# Side chains at a minibinder interface with adenine phosphoribosyltransferase

## The starting design

The starting design is a 69-residue minibinder that meets its target, adenine phosphoribosyltransferase from Bacteroidota, with four strands and a helix. All structures and outcomes here are computed, not measured, and real binding may differ.

Target sequence: MNSHLPIDAAIRNALVSYPNFPKPGIVFKDISPVFSNPELVKRMVSQIIKTWKTPPDVVLGIESRGFLLGSVMAYEWNRPFIMARKKGKLPGPVWQQSYNLEYNTSVLELQQNALKQNQYVLITDDVLATGGTASAAAQLVLKSGARIMGFQFLLTLENLKGSELLRTFKAPYFELTRL

Starting binder sequence: MRLSYDFDIGGDEILEVEILIEEDGINVLFFANPNGFGTFESDDPEEVFRVIKETYEYFKKAYEEEKEQ

The predicted pose of the binder on its target:
């Protein structure tokens, strides 16, 4: 229980590391203990509310790990939660965006009726790594005629430099902790 | 260079792989299992390819074994 630590340290300490899993040289980290700790989740919610000051019109979660943080924030703000999902998972007409910057092999989708013109959207995910999926979600928001309020992550992997890619959208991004 | 790949391991489960290639090294991120991620760093592209392949095979086999239960 790390309730006395600053929130960034509390989140880092909640992560459980498994060296050499599933293969030698990989350091695997389990995020589940963050979400299984209700007091830590309450602290995360409070910090995100303080950070943004004004609720977005809509919270967008990126499949599927962004659904956890995003749905909690949408509930707390009493705002719609919408999903950006991998190709083929959403019914009805969709906008599509590739998130493989070198090759068009992976596609993120958003239902065309999910957003209205000029709505301000907060894009959420648990981990910012290379920024590819967050960038694709941002493009889907723009294709819908909506506006990007910003990006909120649980954690950023600094070595994967996703923030450099997201800077092109000229919208703020925040994370609760960094690794 | 930034690369992102989704590998189907069965039952609509995906191994997500994100790669940043720089002059001084290659950083790889794996997303598998619902709420976890793995990181791997190497300056050898052959090692990176091998680790990605072996990680995919591990999760594919684990899925197939679970389904047989």
């Amino acid at each position: 229980m790390n309730s006395h630590l600053p929130i960034d340290a509390a989140i880092r300490n909640a992560l459980v590391s498994y060296p050499n899993f599933p293969k030698p040289g990989i350091v695997f980290k389990d995020i589940s203990p963050v979400f299984s700790n209700p007091e830590l989740v309450k602290r995360m919610v409070s910090q995100i509310i303080k950070t943004w000051k004004t609720p977005p019109d809509v919270v967008l979660g990126i499949e599927s790990r962004g659904f956890l943080l995003g749905s909690v924030m949408a509930y707390e703000w009493n705002r719609p939660f919408i999903m950006a999902r991998k190709k083929g998972k959403l019914p009805g007409p969709v906008w599509q965006q590739s998130y493989n910057l070198e090759y068009n092999t992976s596609v993120l989708e958003l239902q065309q009726n999910a957003l209205k013109q000029n709505q301000y959207v907060l894009i959420t995910d648990d981990v910012l790594a290379t920024g590819g999926t967050a960038s694709a979600a941002a493009q889907l928001v723009l294709k819908s005629g909506a506006r990007i309020m910003g990006f909120q992550f649980l954690l950023t992997l600094e070595n994967l430099k996703g923030s450099e890619l997201l800077r092109t959208f000229k919208a703020p991004y925040f994370e609760l902790t960094r690794l | 260079m930034r690369l992102s790949y989704d590998f189907d391991i069965g039952g609509d489960e995906i191994l997500e792989v994100e790669i940043l290639i720089e002059e001084d090294g290659i950083n790889v991120l794996f997303f598998a299992n619902p709420n976890g991620f793995g990181t791997f760093e190497s300056d050898d592209p052959e090692e990176v390819f091998r680790v990605i392949k072996e990680t995919y095979e591990y999760f594919k086999k684990a899925y197939e074994e679970e389904k047989e239960q």

Binder strand 4 pairs with the target's strand at Val27 and Lys29. Strands 1 to 3 reach across a surface that includes target Lys86, Tyr99, Thr130 and Lys161, while the helix rests against the target loop from Phe21 to Ile26. Each variant makes one swap in the binder and is compared with the running best, initially the starting design.

## Strand 2 and the helix

Glu22Asn leaves predicted affinity about the same. The strand 2 glutamate packs against target Lys161 and forms a salt bridge with it, whereas the shorter, neutral asparagine only grazes the lysine. This charge pair appears dispensable, and the running best stands.

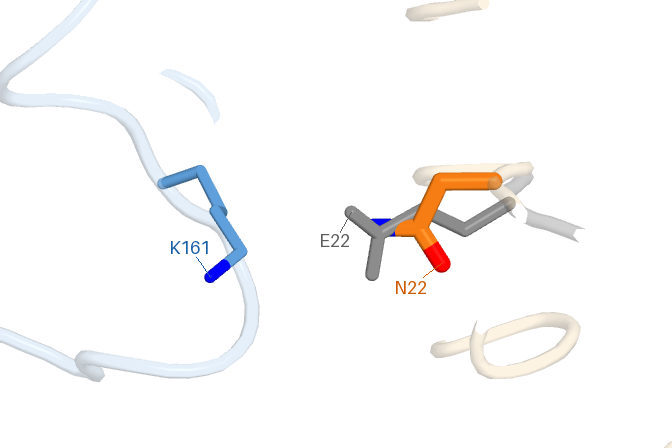
Glu22Asn beside target Lys161, with the old side chain gray, the new one orange and target residues blue. The close-ups each come from a single predicted structure, whose polar contacts are dashed; the text counts only contacts that most of the models share.

With Phe59Met, in the helix, the modelled interface is no better or worse. Phenylalanine rests on target Pro22, but the flexible methionine finds no lasting contact. Binder Thr55 also leaves Pro22, while binder Asn35 gains a backbone hydrogen bond to target Ser32. The swap is set aside.

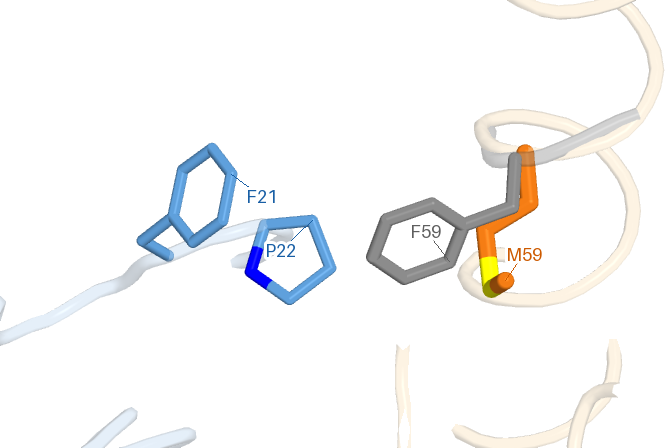
Phe59Met with target Phe21 and Pro22.

Thr55Val makes little difference to the calculation. Valine replaces this helix residue's hydroxyl with a methyl and still touches target Pro22. Binder Phe30 gains packing on target Pro22 and Phe28, while contacts with target Glu102 and Gly25 disappear, perhaps an even trade. Threonine stays.

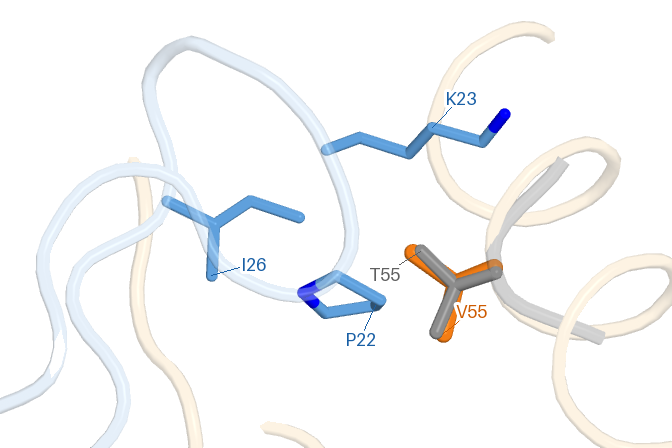
Thr55Val with target Pro22, Lys23 and Ile26.

Phe59Tyr is predicted to improve binding and becomes the running best. The ring still lies on target Pro22, a common partner for aromatics, and binder Tyr5 newly touches target Tyr103. The changes at binder Asn35 and Thr55 seen with methionine recur, so they are unlikely to account for the gain alone. The contacts do not show what the added hydroxyl contributes.

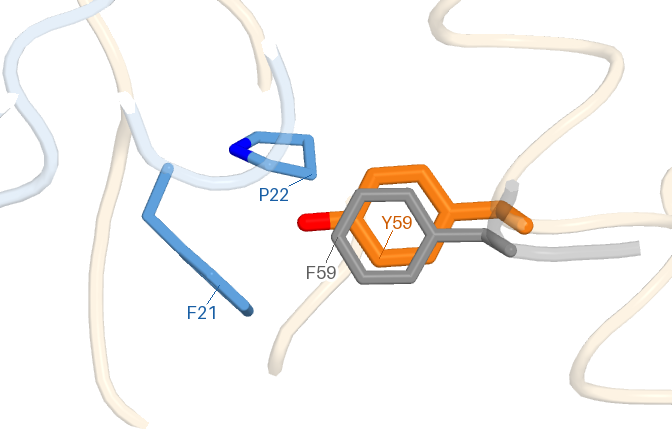
Phe59Tyr with target Phe21 and Pro22.

## Strands 1 and 4

Predicted affinity rises with Ser4His, which joins Phe59Tyr in the running best. Both side chains pack on target Tyr99, but this strand 1 residue's backbone hydrogen bond moves from target Asn100 to Asn104. Binder Asp6 also changes its hydrogen-bond partner from target Tyr99 to Ser106. The larger histidine may settle this target segment into a better fit along the strand.

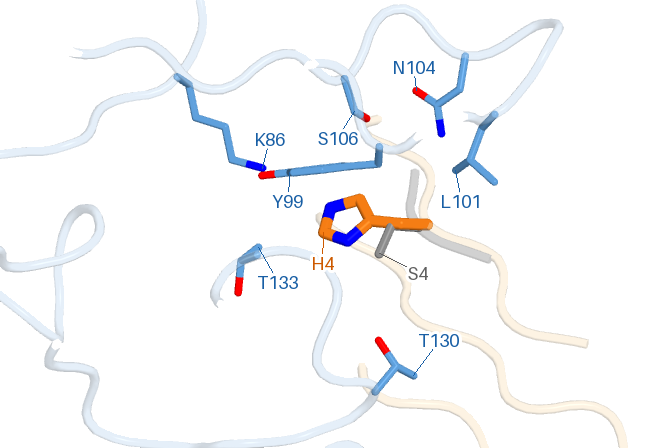
Ser4His among target Lys86, Tyr99, Asn104, Ser106 and nearby residues.

Glu41Arg, on strand 4, has no clear effect on predicted binding and is not kept. Glutamate only brushes target Asn159, and arginine has no consistent partner, although binder Asn27 gains a hydrogen bond to the Asn159 backbone. The position seems too peripheral for charge to matter.

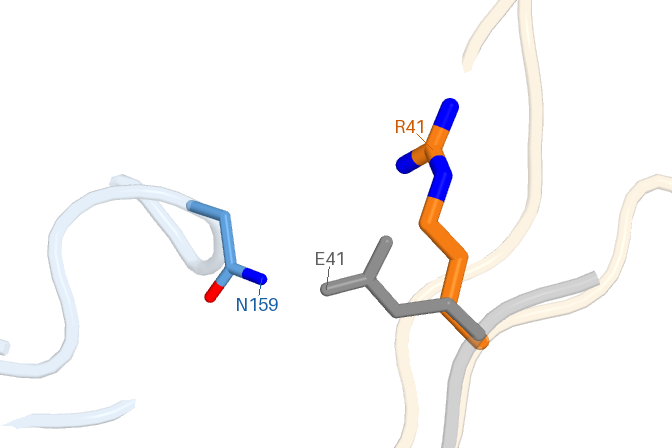
Glu41Arg near target Asn159.

## The helix and strand 3

The calculation is indifferent to Tyr58Phe. Either ring packs from the helix against target Pro22 and Lys23, and phenylalanine also reaches Phe21. The hydroxyl seems unnecessary here, but removing it brings no advantage, so tyrosine remains.

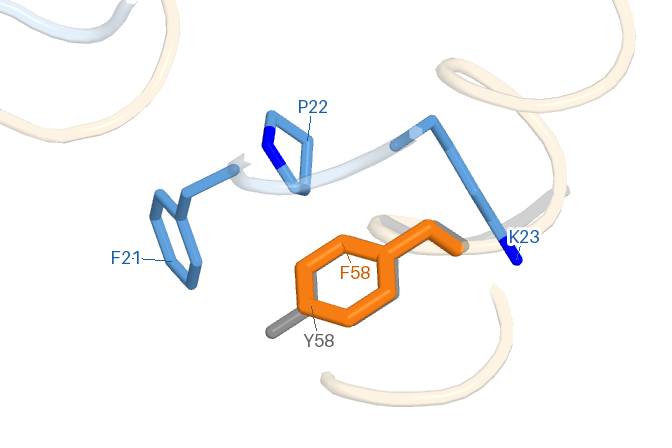
Tyr58Phe with target Phe21, Pro22 and Lys23.

Asn27Gln leaves the modelled interface much as it was. Asparagine on strand 3 touches target Leu160, and glutamine, one carbon longer, reaches Asn159 as well. That extra contact apparently adds little, and the running best is unchanged.

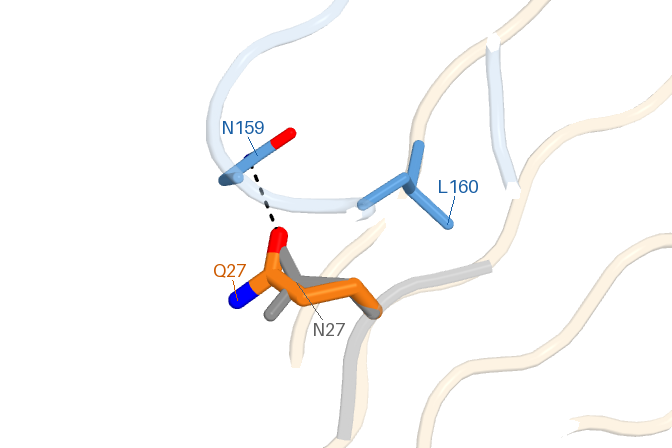
Asn27Gln with target Asn159 and Leu160.

Asn27Lys is neither favored nor disfavored. Lysine packs on target Asn159 in place of Leu160, which binder Leu29 now touches. The position appears to accept polar side chains of varied length and charge, and asparagine is retained.

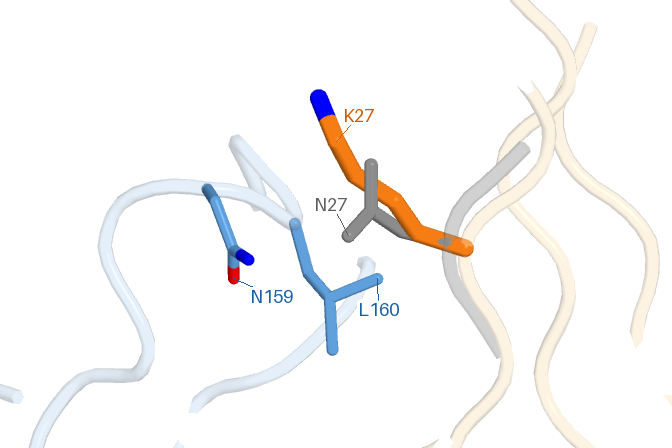
Asn27Lys with target Asn159 and Leu160.

## The start of strand 1

Predicted affinity holds roughly level with Arg2Thr. Arginine hydrogen-bonds to the backbone of target Thr130 and Lys161, forms a salt bridge with Glu164 and leans on Leu165. Threonine merely packs on Thr130. The contacts do not explain why so much can go at no evident cost, and the swap is not adopted.

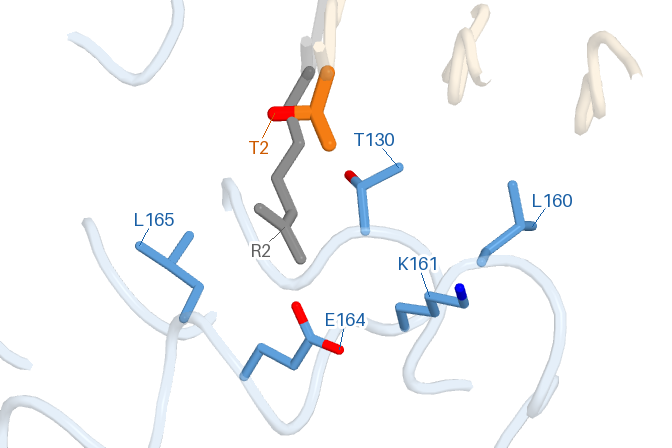
Arg2Thr with target Thr130, Lys161, Glu164 and their neighbors.

Arg2Ile also leaves predicted binding essentially unchanged. Isoleucine gives up the same arginine contacts and rests on target Thr130. Since polar and nonpolar replacements fare alike, the arginine's network probably contributes little overall. The running best keeps Arg2.

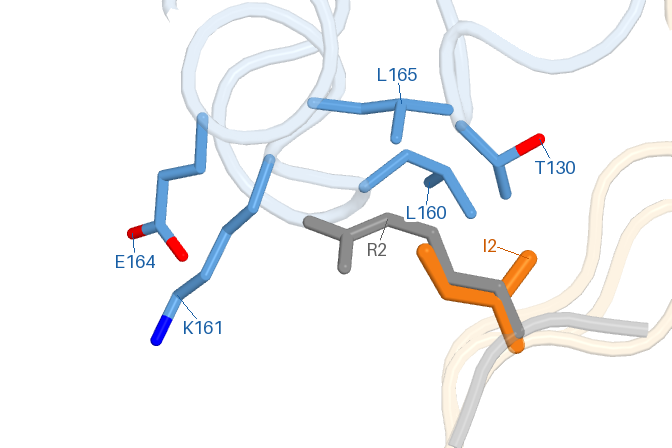
Arg2Ile with target Thr130, Lys161, Glu164 and their neighbors.

## Across the sheet

The modelled interface deteriorates with Phe37Glu, and the swap is dropped. The strand 4 phenylalanine packs among target Lys29, Ile31, Val127, Leu155 and Leu157. Glutamate preserves the backbone hydrogen bond to Lys29 and gains a salt bridge with target Arg65, but loses that packing and lies near the like-charged target Asp126. The new bridge probably cannot repay the lost hydrophobic contact and the repulsion.

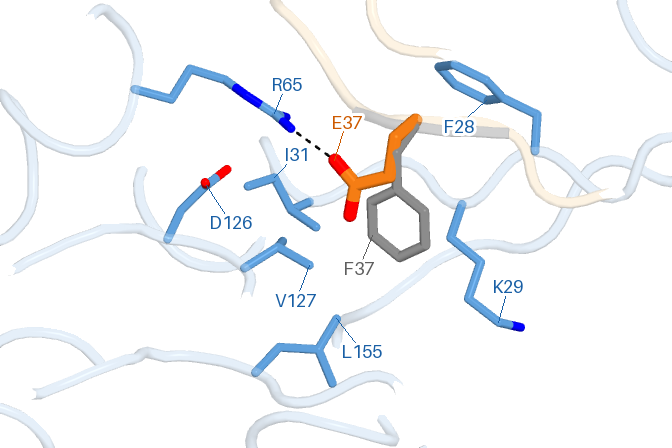
Phe37Glu among target Lys29, Ile31, Arg65, Asp126, Val127 and Leu155.

Leu29Ser hardly alters predicted affinity. Leucine on strand 3 packs on target Ala129, which the small serine scarcely reaches. Binder Phe31 gains contact with target Val127 and Ala129, and binder Phe37 with target Leu179, so these rings may compensate. Leucine stays.

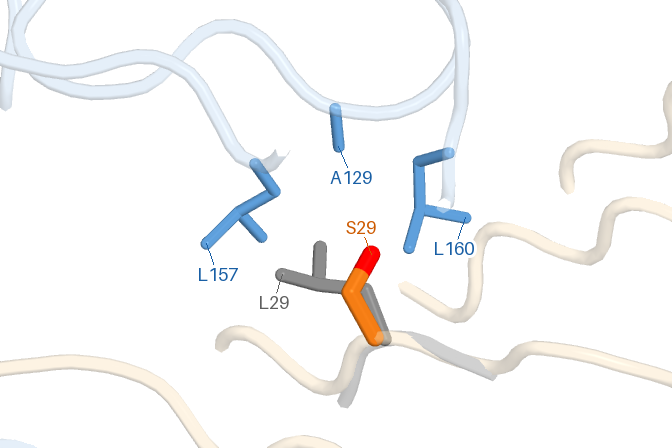
Leu29Ser with target Ala129, Leu157 and Leu160.

Glu18Val is strongly disfavored by the calculation and is discarded. The strand 2 glutamate packs on target Thr130 and hydrogen-bonds to both its side chain and its backbone. Valine cannot make those bonds and has only a glancing contact. Binder Arg2 loses its polar contacts too, and small gains elsewhere do not compensate. Because replacing Arg2 was tolerated, the glutamate's own bonds are the likelier cause of the drop.

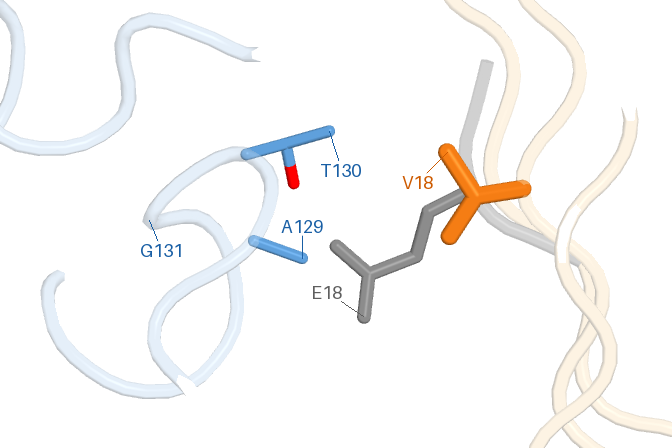
Glu18Val with target Ala129, Thr130 and Gly131.

Gly36Asn is predicted to impair binding, so glycine is kept. On strand 4, glycine lies lightly against target Phe28, Lys29 and Ile31. Asparagine packs on Phe28, while binder Asn33 loses its contact with that ring. A side chain may crowd the paired strands or strain a backbone suited to glycine, though the contacts leave this open.

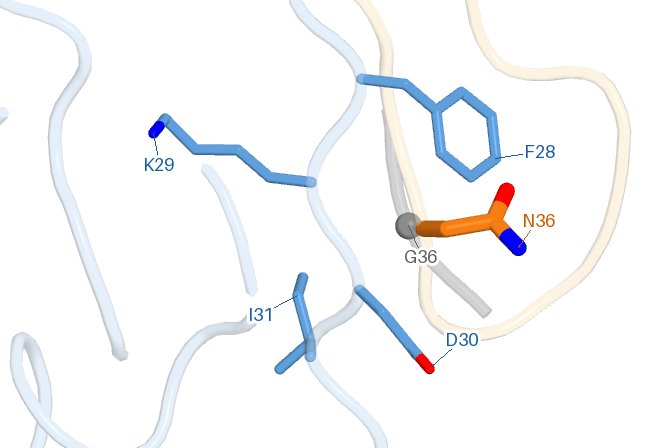
Gly36Asn beside the target segment from Phe28 to Ile31.

## The resulting interface

The best design overall carries Ser4His + Phe59Tyr. The calculation favors it over the start and is confident in its interface.

Final binder sequence: MRLHYDFDIGGDEILEVEILIEEDGINVLFFANPNGFGTFESDDPEEVFRVIKETYEYYKKAYEEEKEQ

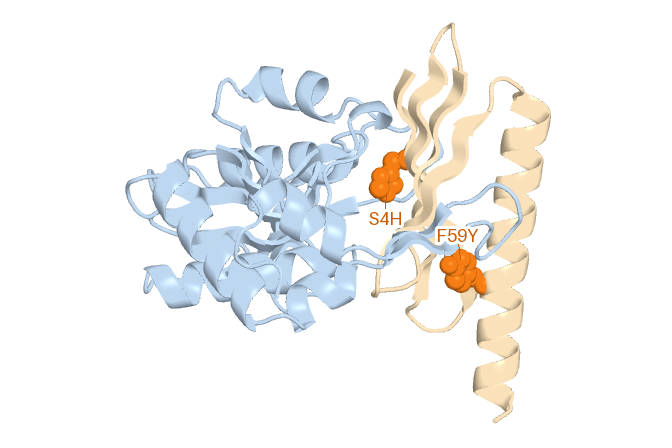
The final complex, with the target pale blue, the binder pale orange and the side chains that differ from the start as orange spheres.

## What this target wants

The predictions favor a binder that pairs strand 4 with the target's edge strand and holds two contrasting anchors. Binder Glu18 supplies hydrogen-bond acceptors to target Thr130, and binder Phe37 sets a hydrophobic ring against target Ile31, Val127, Leu155 and Leu157. Beyond these, they favor histidine over serine at binder position 4, beside target Tyr99, and tyrosine over phenylalanine at position 59, on target Pro22.

Binder positions 2, 22, 27, 29, 41, 55 and 58 tolerate the individual swaps tried, even where salt bridges are lost. The changes to avoid, by these predictions, are a nonpolar replacement for Glu18, an acid in place of Phe37 and an added side chain such as asparagine at Gly36.